Side-chain replacements in an antibody Fv against a Rhizobium immunity protein

The target is a Rap1a/Tai family immunity protein from Rhizobium: MKWLGLLVLTSLFPATACAFTGAELIQADKSFATGYVFGVVEYQTGVLDNDDPDFMKVRNCVINARMTAGTFYDVSVQYFRTHPKALTEPAFGGIIKAMKDMCQ

The starting Fv, with heavy and light chains each numbered sequentially, is: VH: EVQLVQSGAEVKKPGESLKISCKGSGYTSKVVYIGWVRQMPGKGLEWMGIILINLNIIRYSPSFQGQVTISADKSITTAYLQWSSLKASDTAMYYCARLSGDDDEDRLHWGQGTLVTVSS VL: DIVMTQTPLSSPVTLGQPASISCRSSQSLVFFLGRQRLYWLQQRPGQPPRLLIYEASNRASGVPDRFSGSGAGTDFTLKISRVEAEDVGVYYCMQEYGDSDTFGGGTKVEIK

Predicted structure:
Amino acid sequence: MKWLGLLVLTSLFPATACAFTGAELIQADKSFATGYVFGVVEYQTGVLDNDDPDFMKVRNCVINARMTAGTFYDVSVQYFRTHPKALTEPAFGGIIKAMKDMCQ
Amino acid sequence: EVQLVQSGAEVKKPGESLKISCKGSGYTSKVVYIGWVRQMPGKGLEWMGIILINLNIIRYSPSFQGQVTISADKSITTAYLQWSSLKASDTAMYYCARLSGDDDEDRLHWGQGTLVTVSS
Amino acid sequence: DIVMTQTPLSSPVTLGQPASISCRSSQSLVFFLGRQRLYWLQQRPGQPPRLLIYEASNRASGVPDRFSGSGAGTDFTLKISRVEAEDVGVYYCMQEYGDSDTFGGGTKVEIK
């Protein structure tokens, strides 16, 4: 356990993962990153139920925008590249902000 | 009402440059997504590429990547399709189409077409 | 790219008889909230295309109810219950799911 404790600080314990960041999203494999963005946007528009008018505006904009998963990815990447603070924050939050920014 | 008005017909020689336009009006949405479509004489429709005007995000069909340039001037809600050097095989009807909107009646609108003729 | 396979290539029809056009995609077109990214267009001779059916089954504004769309996932059908002279033209299916939009090869509807 002591040796495993030392080694596991390097290999045996799962590292406590930081949230998947905007920087990691734009550097990730495009197919994976596109799927991740699609999942976040689907959750934002299809699973979250919220009567807030601002939330509903973004939801309606996104579902009616006639965009592909690839286009949602491109919109998100452009947002991260023009908002450097988002690169160090959780990727899903930046994707949500990117959709809000697009729809306003 | 949404309207897409394209520039007029063009008669060109091989090697010449050309830029055609698609001006939109009547939009109720700030998300404007314009696509370009080619129809060669007697042939079907071919998607060339699309532009999200407000963000200047452009996607080309693989067949047209590097063959044409799509651009926009968002201040006048106008998309452009341009060739640096026309070929006779570029002879076709070119349509623009609006692909997005918040209104069911604005889901897909087409311009009137621009006939481009390239001949020696 | 998503391949759209459209059949038949030509559909000569007697006035007042039905027509049926099939479209199959190489992958599912189901999007958020179950919405189908499949569209049907009509192109009358000498005219630009016009939207007939959006999201597989919804008629666009001003489209007569003799036009109907059905299907889901990868298999879609456009039906004209009674063909009229004004229905002559070429019909296309179109998808907006993939990285590039693509069209079916077209079906020419004509009066025999």

All structures and binding changes here are computed predictions, not laboratory measurements.

1. With light F31Y in CDR-L1, predicted engagement of the target wanes sharply against the starting design, our first baseline. Light Phe31 lies against target Phe38 and Phe72, whereas the tyrosine candidate cannot be placed reliably. The added hydroxyl is probably costly to bury among these aromatic rings.

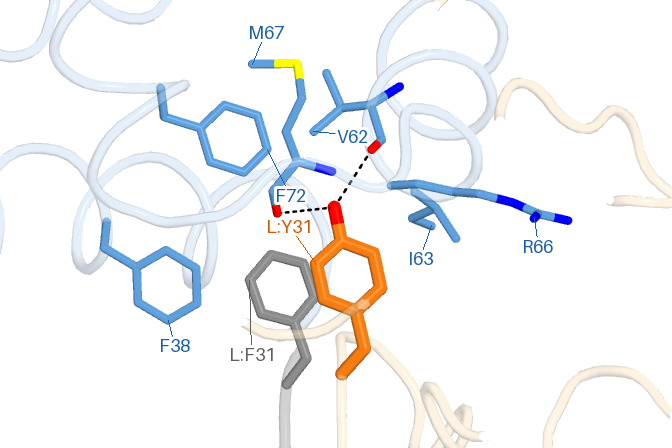
Light F31Y, with the old side chain gray, the new one orange and target residues, including Phe38 and Phe72, blue. Only one of the repeated predictions is pictured each time, with dashes for its possible hydrogen bonds; the text follows the consensus of the predictions, so the two can differ.

2. In terms of predicted binding, light F32L with light R37L, both in CDR-L1, is a large step backward. In the baseline, light Phe32 touches target Phe38, Val41, Glu42 and Phe72, while light Arg37 rests against target Arg66 and hydrogen-bonds to the Met67 backbone. The candidate has no dependable binding mode, and this pair alone cannot show which replacement is responsible.

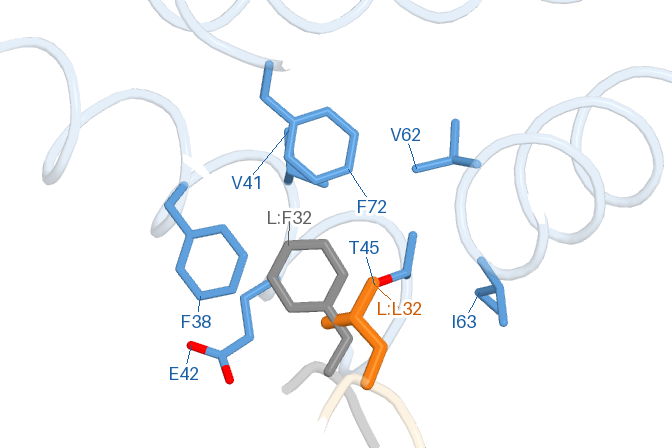
Light F32L among target residues including Phe38, Val41, Glu42 and Phe72.

3. Combining heavy L55Y in CDR-H2 with light L33F in CDR-L1 seems to do little to predicted binding. Heavy Tyr55 keeps the leucine's contacts with target Val75, Gln78 and Met102, adding packing against Gln78 and a hydrogen bond to the Met102 backbone. Light Phe33 reaches beyond target Ile63 to Thr45 and Gly46. The extra contact brings no clear gain, and the baseline stands.

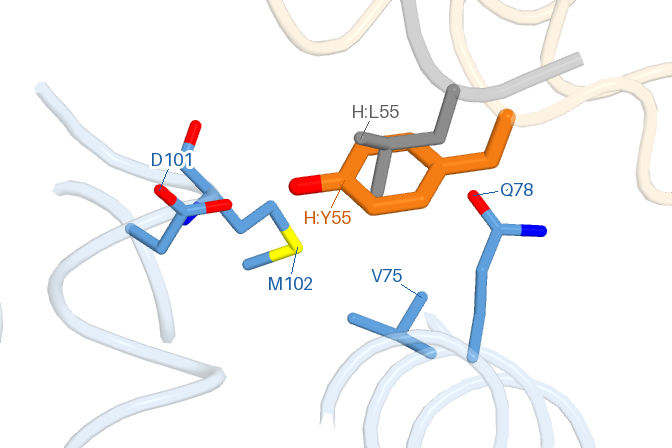
Heavy L55Y beside target Val75, Gln78, Asp101 and Met102.

4. For the complex, heavy K30L with heavy Y33M, both in CDR-H1, is predicted to reduce affinity. In the baseline, heavy Lys30 touches target Gln104, and heavy Tyr33 sits against target Met67 and Thr71, hydrogen-bonding to the latter. The candidate's placement is too uncertain to say what takes over from these contacts.

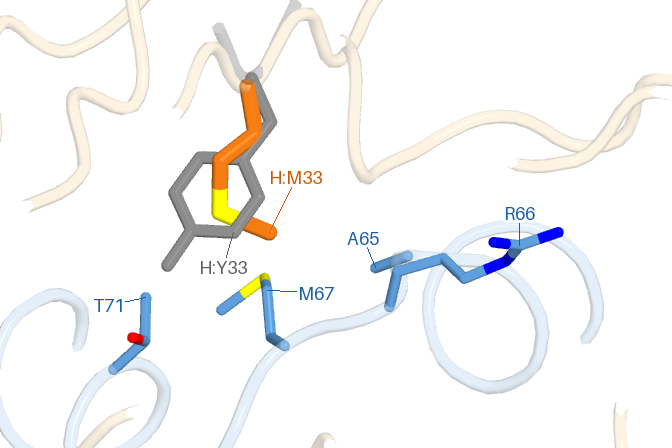
Heavy Y33M near target Ala65, Arg66, Met67 and Thr71.

5. Our model estimates that light R37Y with light D99V in CDR-L3 greatly diminishes binding. No trustworthy arrangement emerges. Light Asp99 only grazes target Thr68 and Gly70, so suspicion falls on losing light Arg37 and its bond to the target backbone, although neither replacement is isolated.

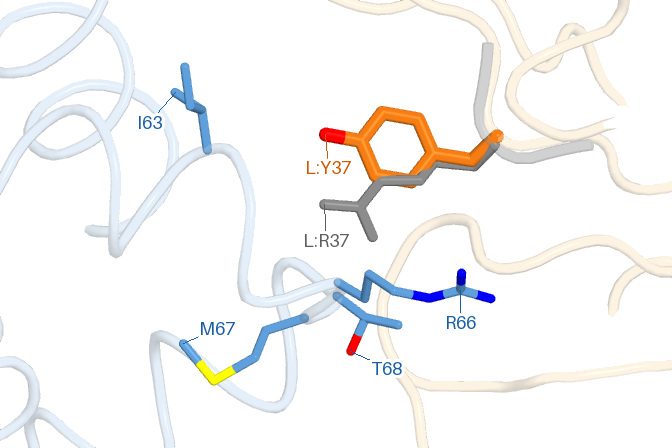
Light R37Y, laid onto the earlier design's pose, with target Ile63, Arg66, Met67 and Thr68.

6. With heavy L55Y and light E96G in CDR-L3, predicted engagement intensifies, and this candidate becomes the baseline. Heavy Tyr55 again adds packing against target Gln78. Light Gly96 gives up the glutamate's salt bridge to target Arg66, while light Asp99 gains a hydrogen bond to target Thr68. Since the tyrosine brings no clear gain in candidate 3, the glycine is the likelier contributor, but both comparisons involve pairs.

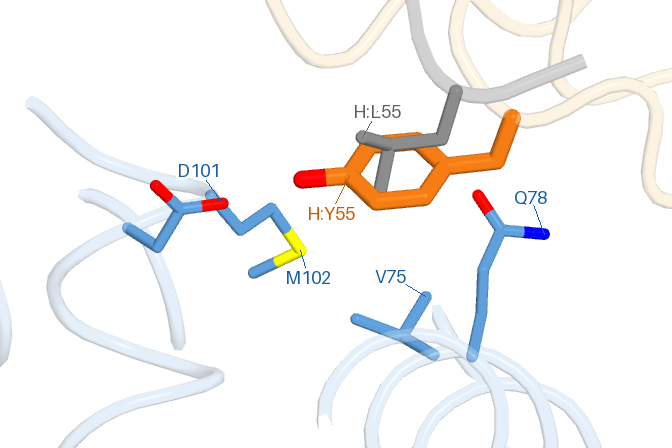
Heavy L55Y with target Val75, Gln78, Asp101 and Met102.

7. For predicted binding, heavy Y55H is neither a clear gain nor a loss. Histidine retains the contacts with target Gln78 and Met102 but lets go of Val75, suggesting that a smaller ring suffices here. The baseline keeps tyrosine.

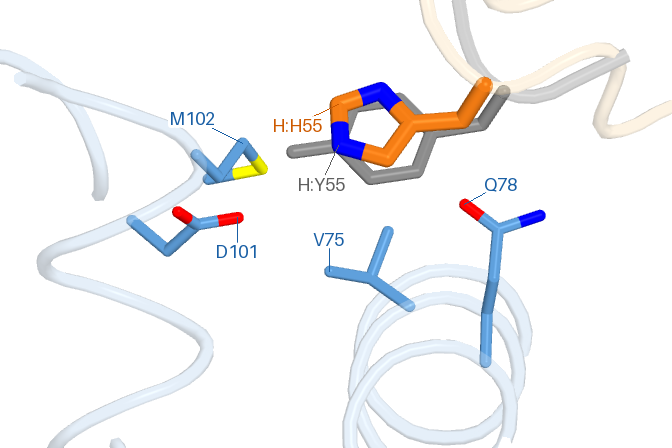
Heavy Y55H beside target Val75, Gln78, Asp101 and Met102.

8. The heavy Y33L replacement seems to help predicted binding and is carried forward. The baseline's tyrosine leans on target Thr71, whereas leucine meets target Arg66, and heavy Tyr55 gains a hydrogen bond to target Asp101. A compact, branched hydrophobe may fit better against the aliphatic part of that arginine.

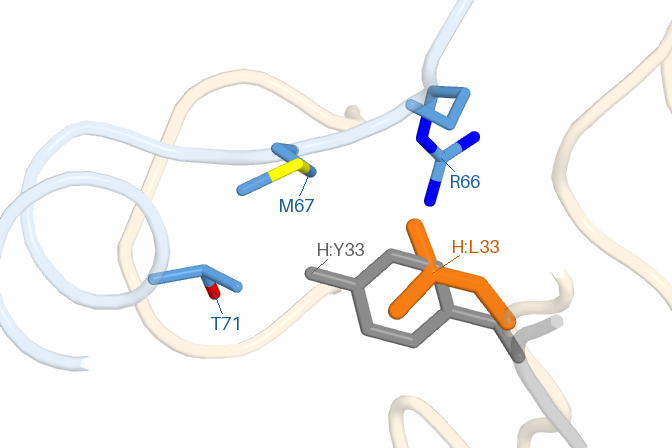
Heavy Y33L with target Arg66, Met67 and Thr71.

9. In the modelled complex, light F32L alone enhances affinity, so it joins the baseline. Leucine keeps target Phe38, Val41, Glu42 and Phe72 but releases Thr45. Light Phe31 now reaches target Thr68, while light Asp99 loses a bond to the target Gly70 backbone. The smaller side chain may let the loop settle better. This points to light R37L as the trouble in candidate 2, though the background has since changed.

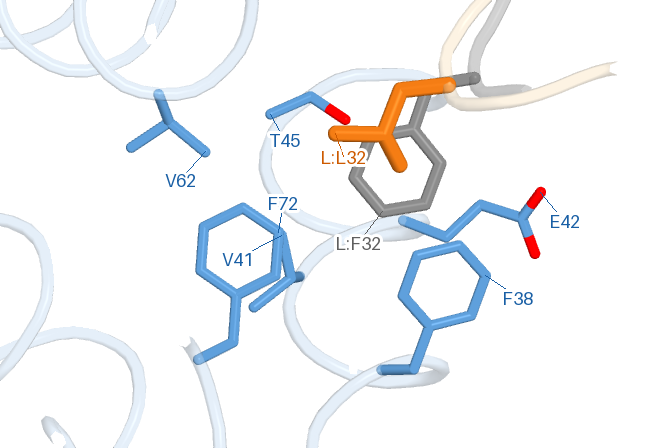
Light F32L with target Phe38, Val41, Glu42, Thr45, Val62 and Phe72.

10. Our model estimates that heavy G101L in CDR-H3 diminishes binding. Glycine only brushes target Asn64, and leucine makes similarly faint contact with Asn64 and Ala65. The contacts do not explain the loss, though the loop may need glycine's flexibility.

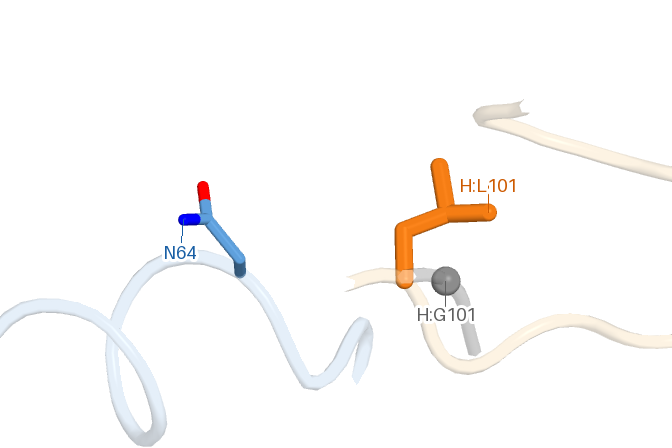
Heavy G101L near target Asn64.

11. With heavy R107F in CDR-H3 and light G98D in CDR-L3, predicted engagement persists about unchanged, and neither is kept. Heavy Arg107 has no lasting target contact in this baseline. Phenylalanine reaches target Arg66, but heavy Leu33 and Leu99 lose hold of it, so one contact may simply substitute for others. Light position 98 skims target Thr68 either way.

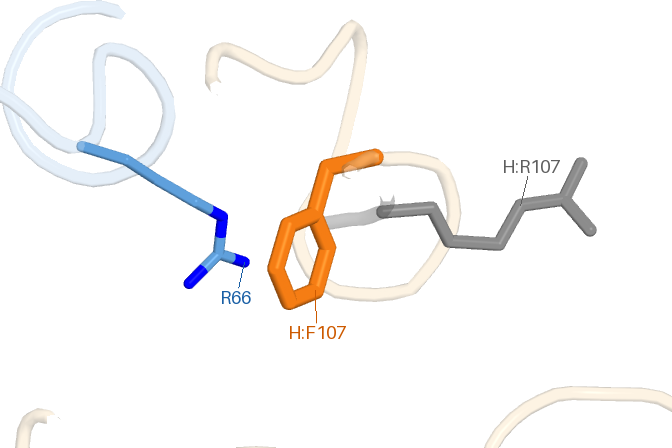
Heavy R107F beside target Arg66.

12. In terms of predicted binding, light R37S is a step backward from the baseline. Arginine hydrogen-bonds to the backbone of target Ala65 and Met67 and lies along Arg66, while serine holds no stable contact. The long side chain's reach and hydrogen bonds apparently outweigh the cost of neighbouring positive charges.

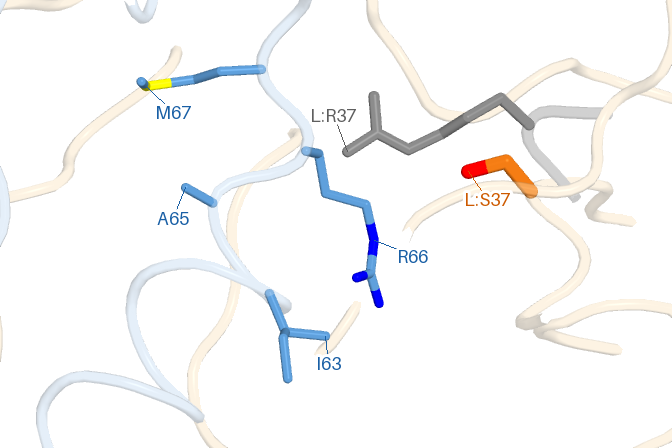
Light R37S with target Ile63, Ala65, Arg66 and Met67.

13. The light G96E reversion seems to hurt predicted binding badly. Glutamate restores the salt bridge to target Arg66, which glycine hardly contacts, but light Leu32 loses target Phe72 and light Arg37 loses its bond to the target Ala65 backbone. This isolates the value of glycine over glutamate, whose bulk or charge probably unsettles the surrounding fit by more than the salt bridge repays.

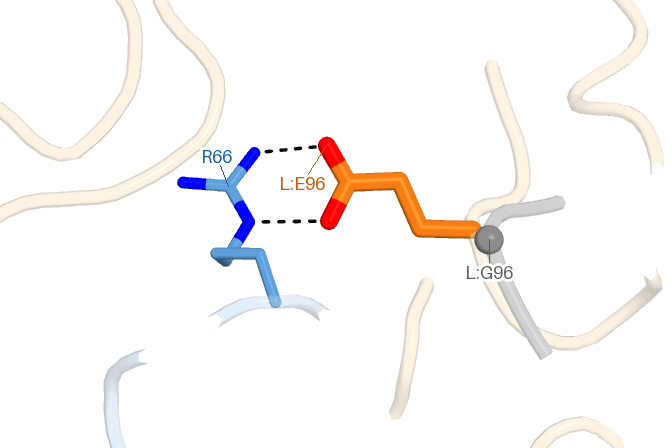
Light G96E beside target Arg66.

14. For the complex, heavy L52F in CDR-H2 with heavy D103G in CDR-H3 is expected to reduce affinity. Heavy Leu52 scarcely reaches target Val75, whereas phenylalanine presses against Met67, Val75 and Met102. Heavy position 103 stays at the fringe of target Asn64, and heavy Leu33 loses target Arg66. Either crowding by the ring or a loosened loop could be responsible.

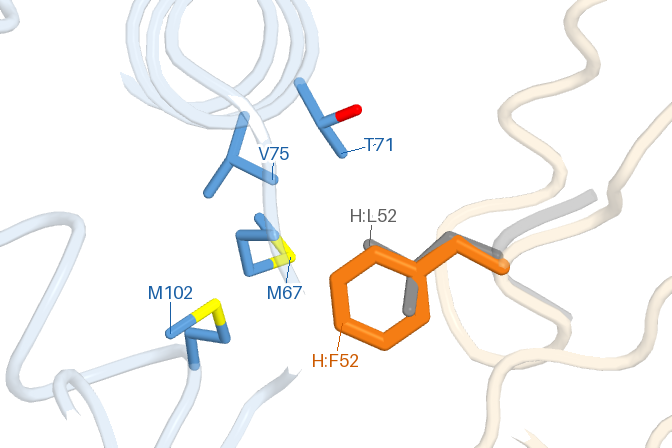
Heavy L52F among target Met67, Thr71, Val75 and Met102.

15. Our model estimates that heavy L99D in CDR-H3 with light D101W in CDR-L3 greatly diminishes binding. Heavy Asp99 keeps the leucine's contact with target Arg66 and adds a salt bridge, while light Trp101 forfeits the existing bridge to that arginine and finds no steady partner. An acid on the heavy chain apparently does not compensate, although either replacement could carry the cost.

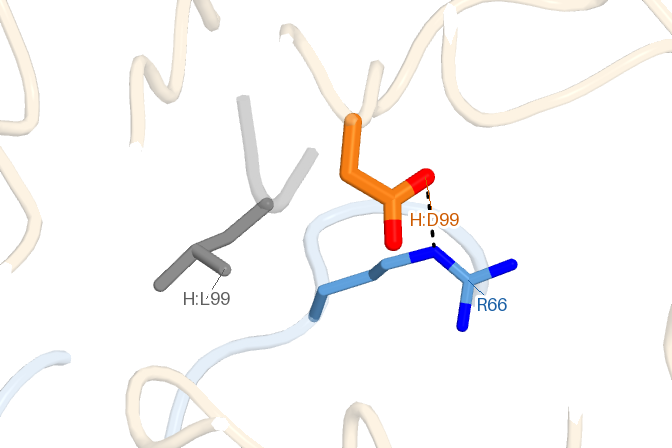
Heavy L99D beside target Arg66.

16. With light D101Y alone, predicted engagement wanes sharply. Tyrosine trades the salt bridge to target Arg66 for a hydrogen bond to its backbone and contact with target Thr68, while heavy Leu33 and Tyr55 lose some of their packing. Together with candidate 15, this suggests that the site suits a small acid far better than a bulky aromatic.

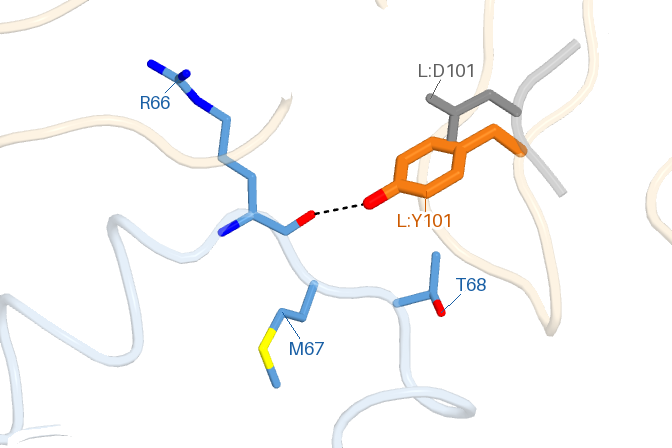
Light D101Y with target Arg66, Met67 and Thr68.

17. For predicted binding, light Y97R in CDR-L3 is about level with the baseline and is not kept. Both side chains only graze target Thr68, which probably explains why so different a chemistry matters so little.

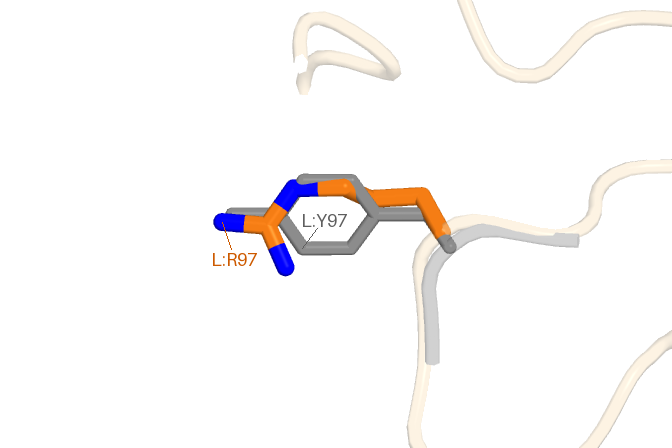
Light Y97R, with no target residue close enough to be drawn.

The best design overall is candidate 9, which carries heavy Y33L and L55Y with light F32L and E96G. It is predicted to bind far better than the start, through a confidently modelled interface.

Its sequence is: VH: EVQLVQSGAEVKKPGESLKISCKGSGYTSKVVLIGWVRQMPGKGLEWMGIILINYNIIRYSPSFQGQVTISADKSITTAYLQWSSLKASDTAMYYCARLSGDDDEDRLHWGQGTLVTVSS VL: DIVMTQTPLSSPVTLGQPASISCRSSQSLVFLLGRQRLYWLQQRPGQPPRLLIYEASNRASGVPDRFSGSGAGTDFTLKISRVEAEDVGVYYCMQGYGDSDTFGGGTKVEIK

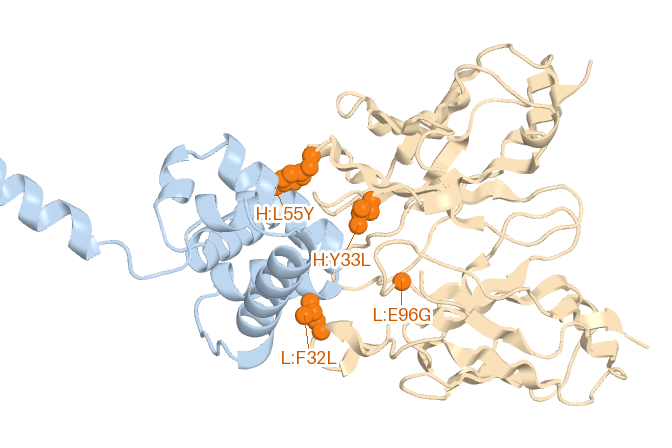
The whole final complex, with the target pale blue, the binder pale orange and the side chains that differ from the start as orange spheres.

The predictions favor a binder built around target Arg66 and its neighbouring backbone. Light Asp101 supplies the countercharge, light Arg37 bonds to the backbone on either side, and heavy Leu33, heavy Leu99 and light Tyr39 flank the arginine, with glycine at light 96 apparently leaving room. On the target's Phe38 and Phe72 patch, they favor nonpolar side chains: phenylalanine at light 31 and leucine at light 32. Near target Gln78 and Met102, tyrosine and histidine serve about equally at heavy 55. Heavy Arg59 also pairs with target Asp74, though no candidate tests it.

The predictions disfavor a hydroxyl on light Phe31, removal of light Arg37, glutamate at light 96, a bulky aromatic at light 101 and leucine in place of heavy Gly101. Added packing or a new salt bridge is no assurance of stronger predicted binding, especially when existing contacts around target Arg66 give way.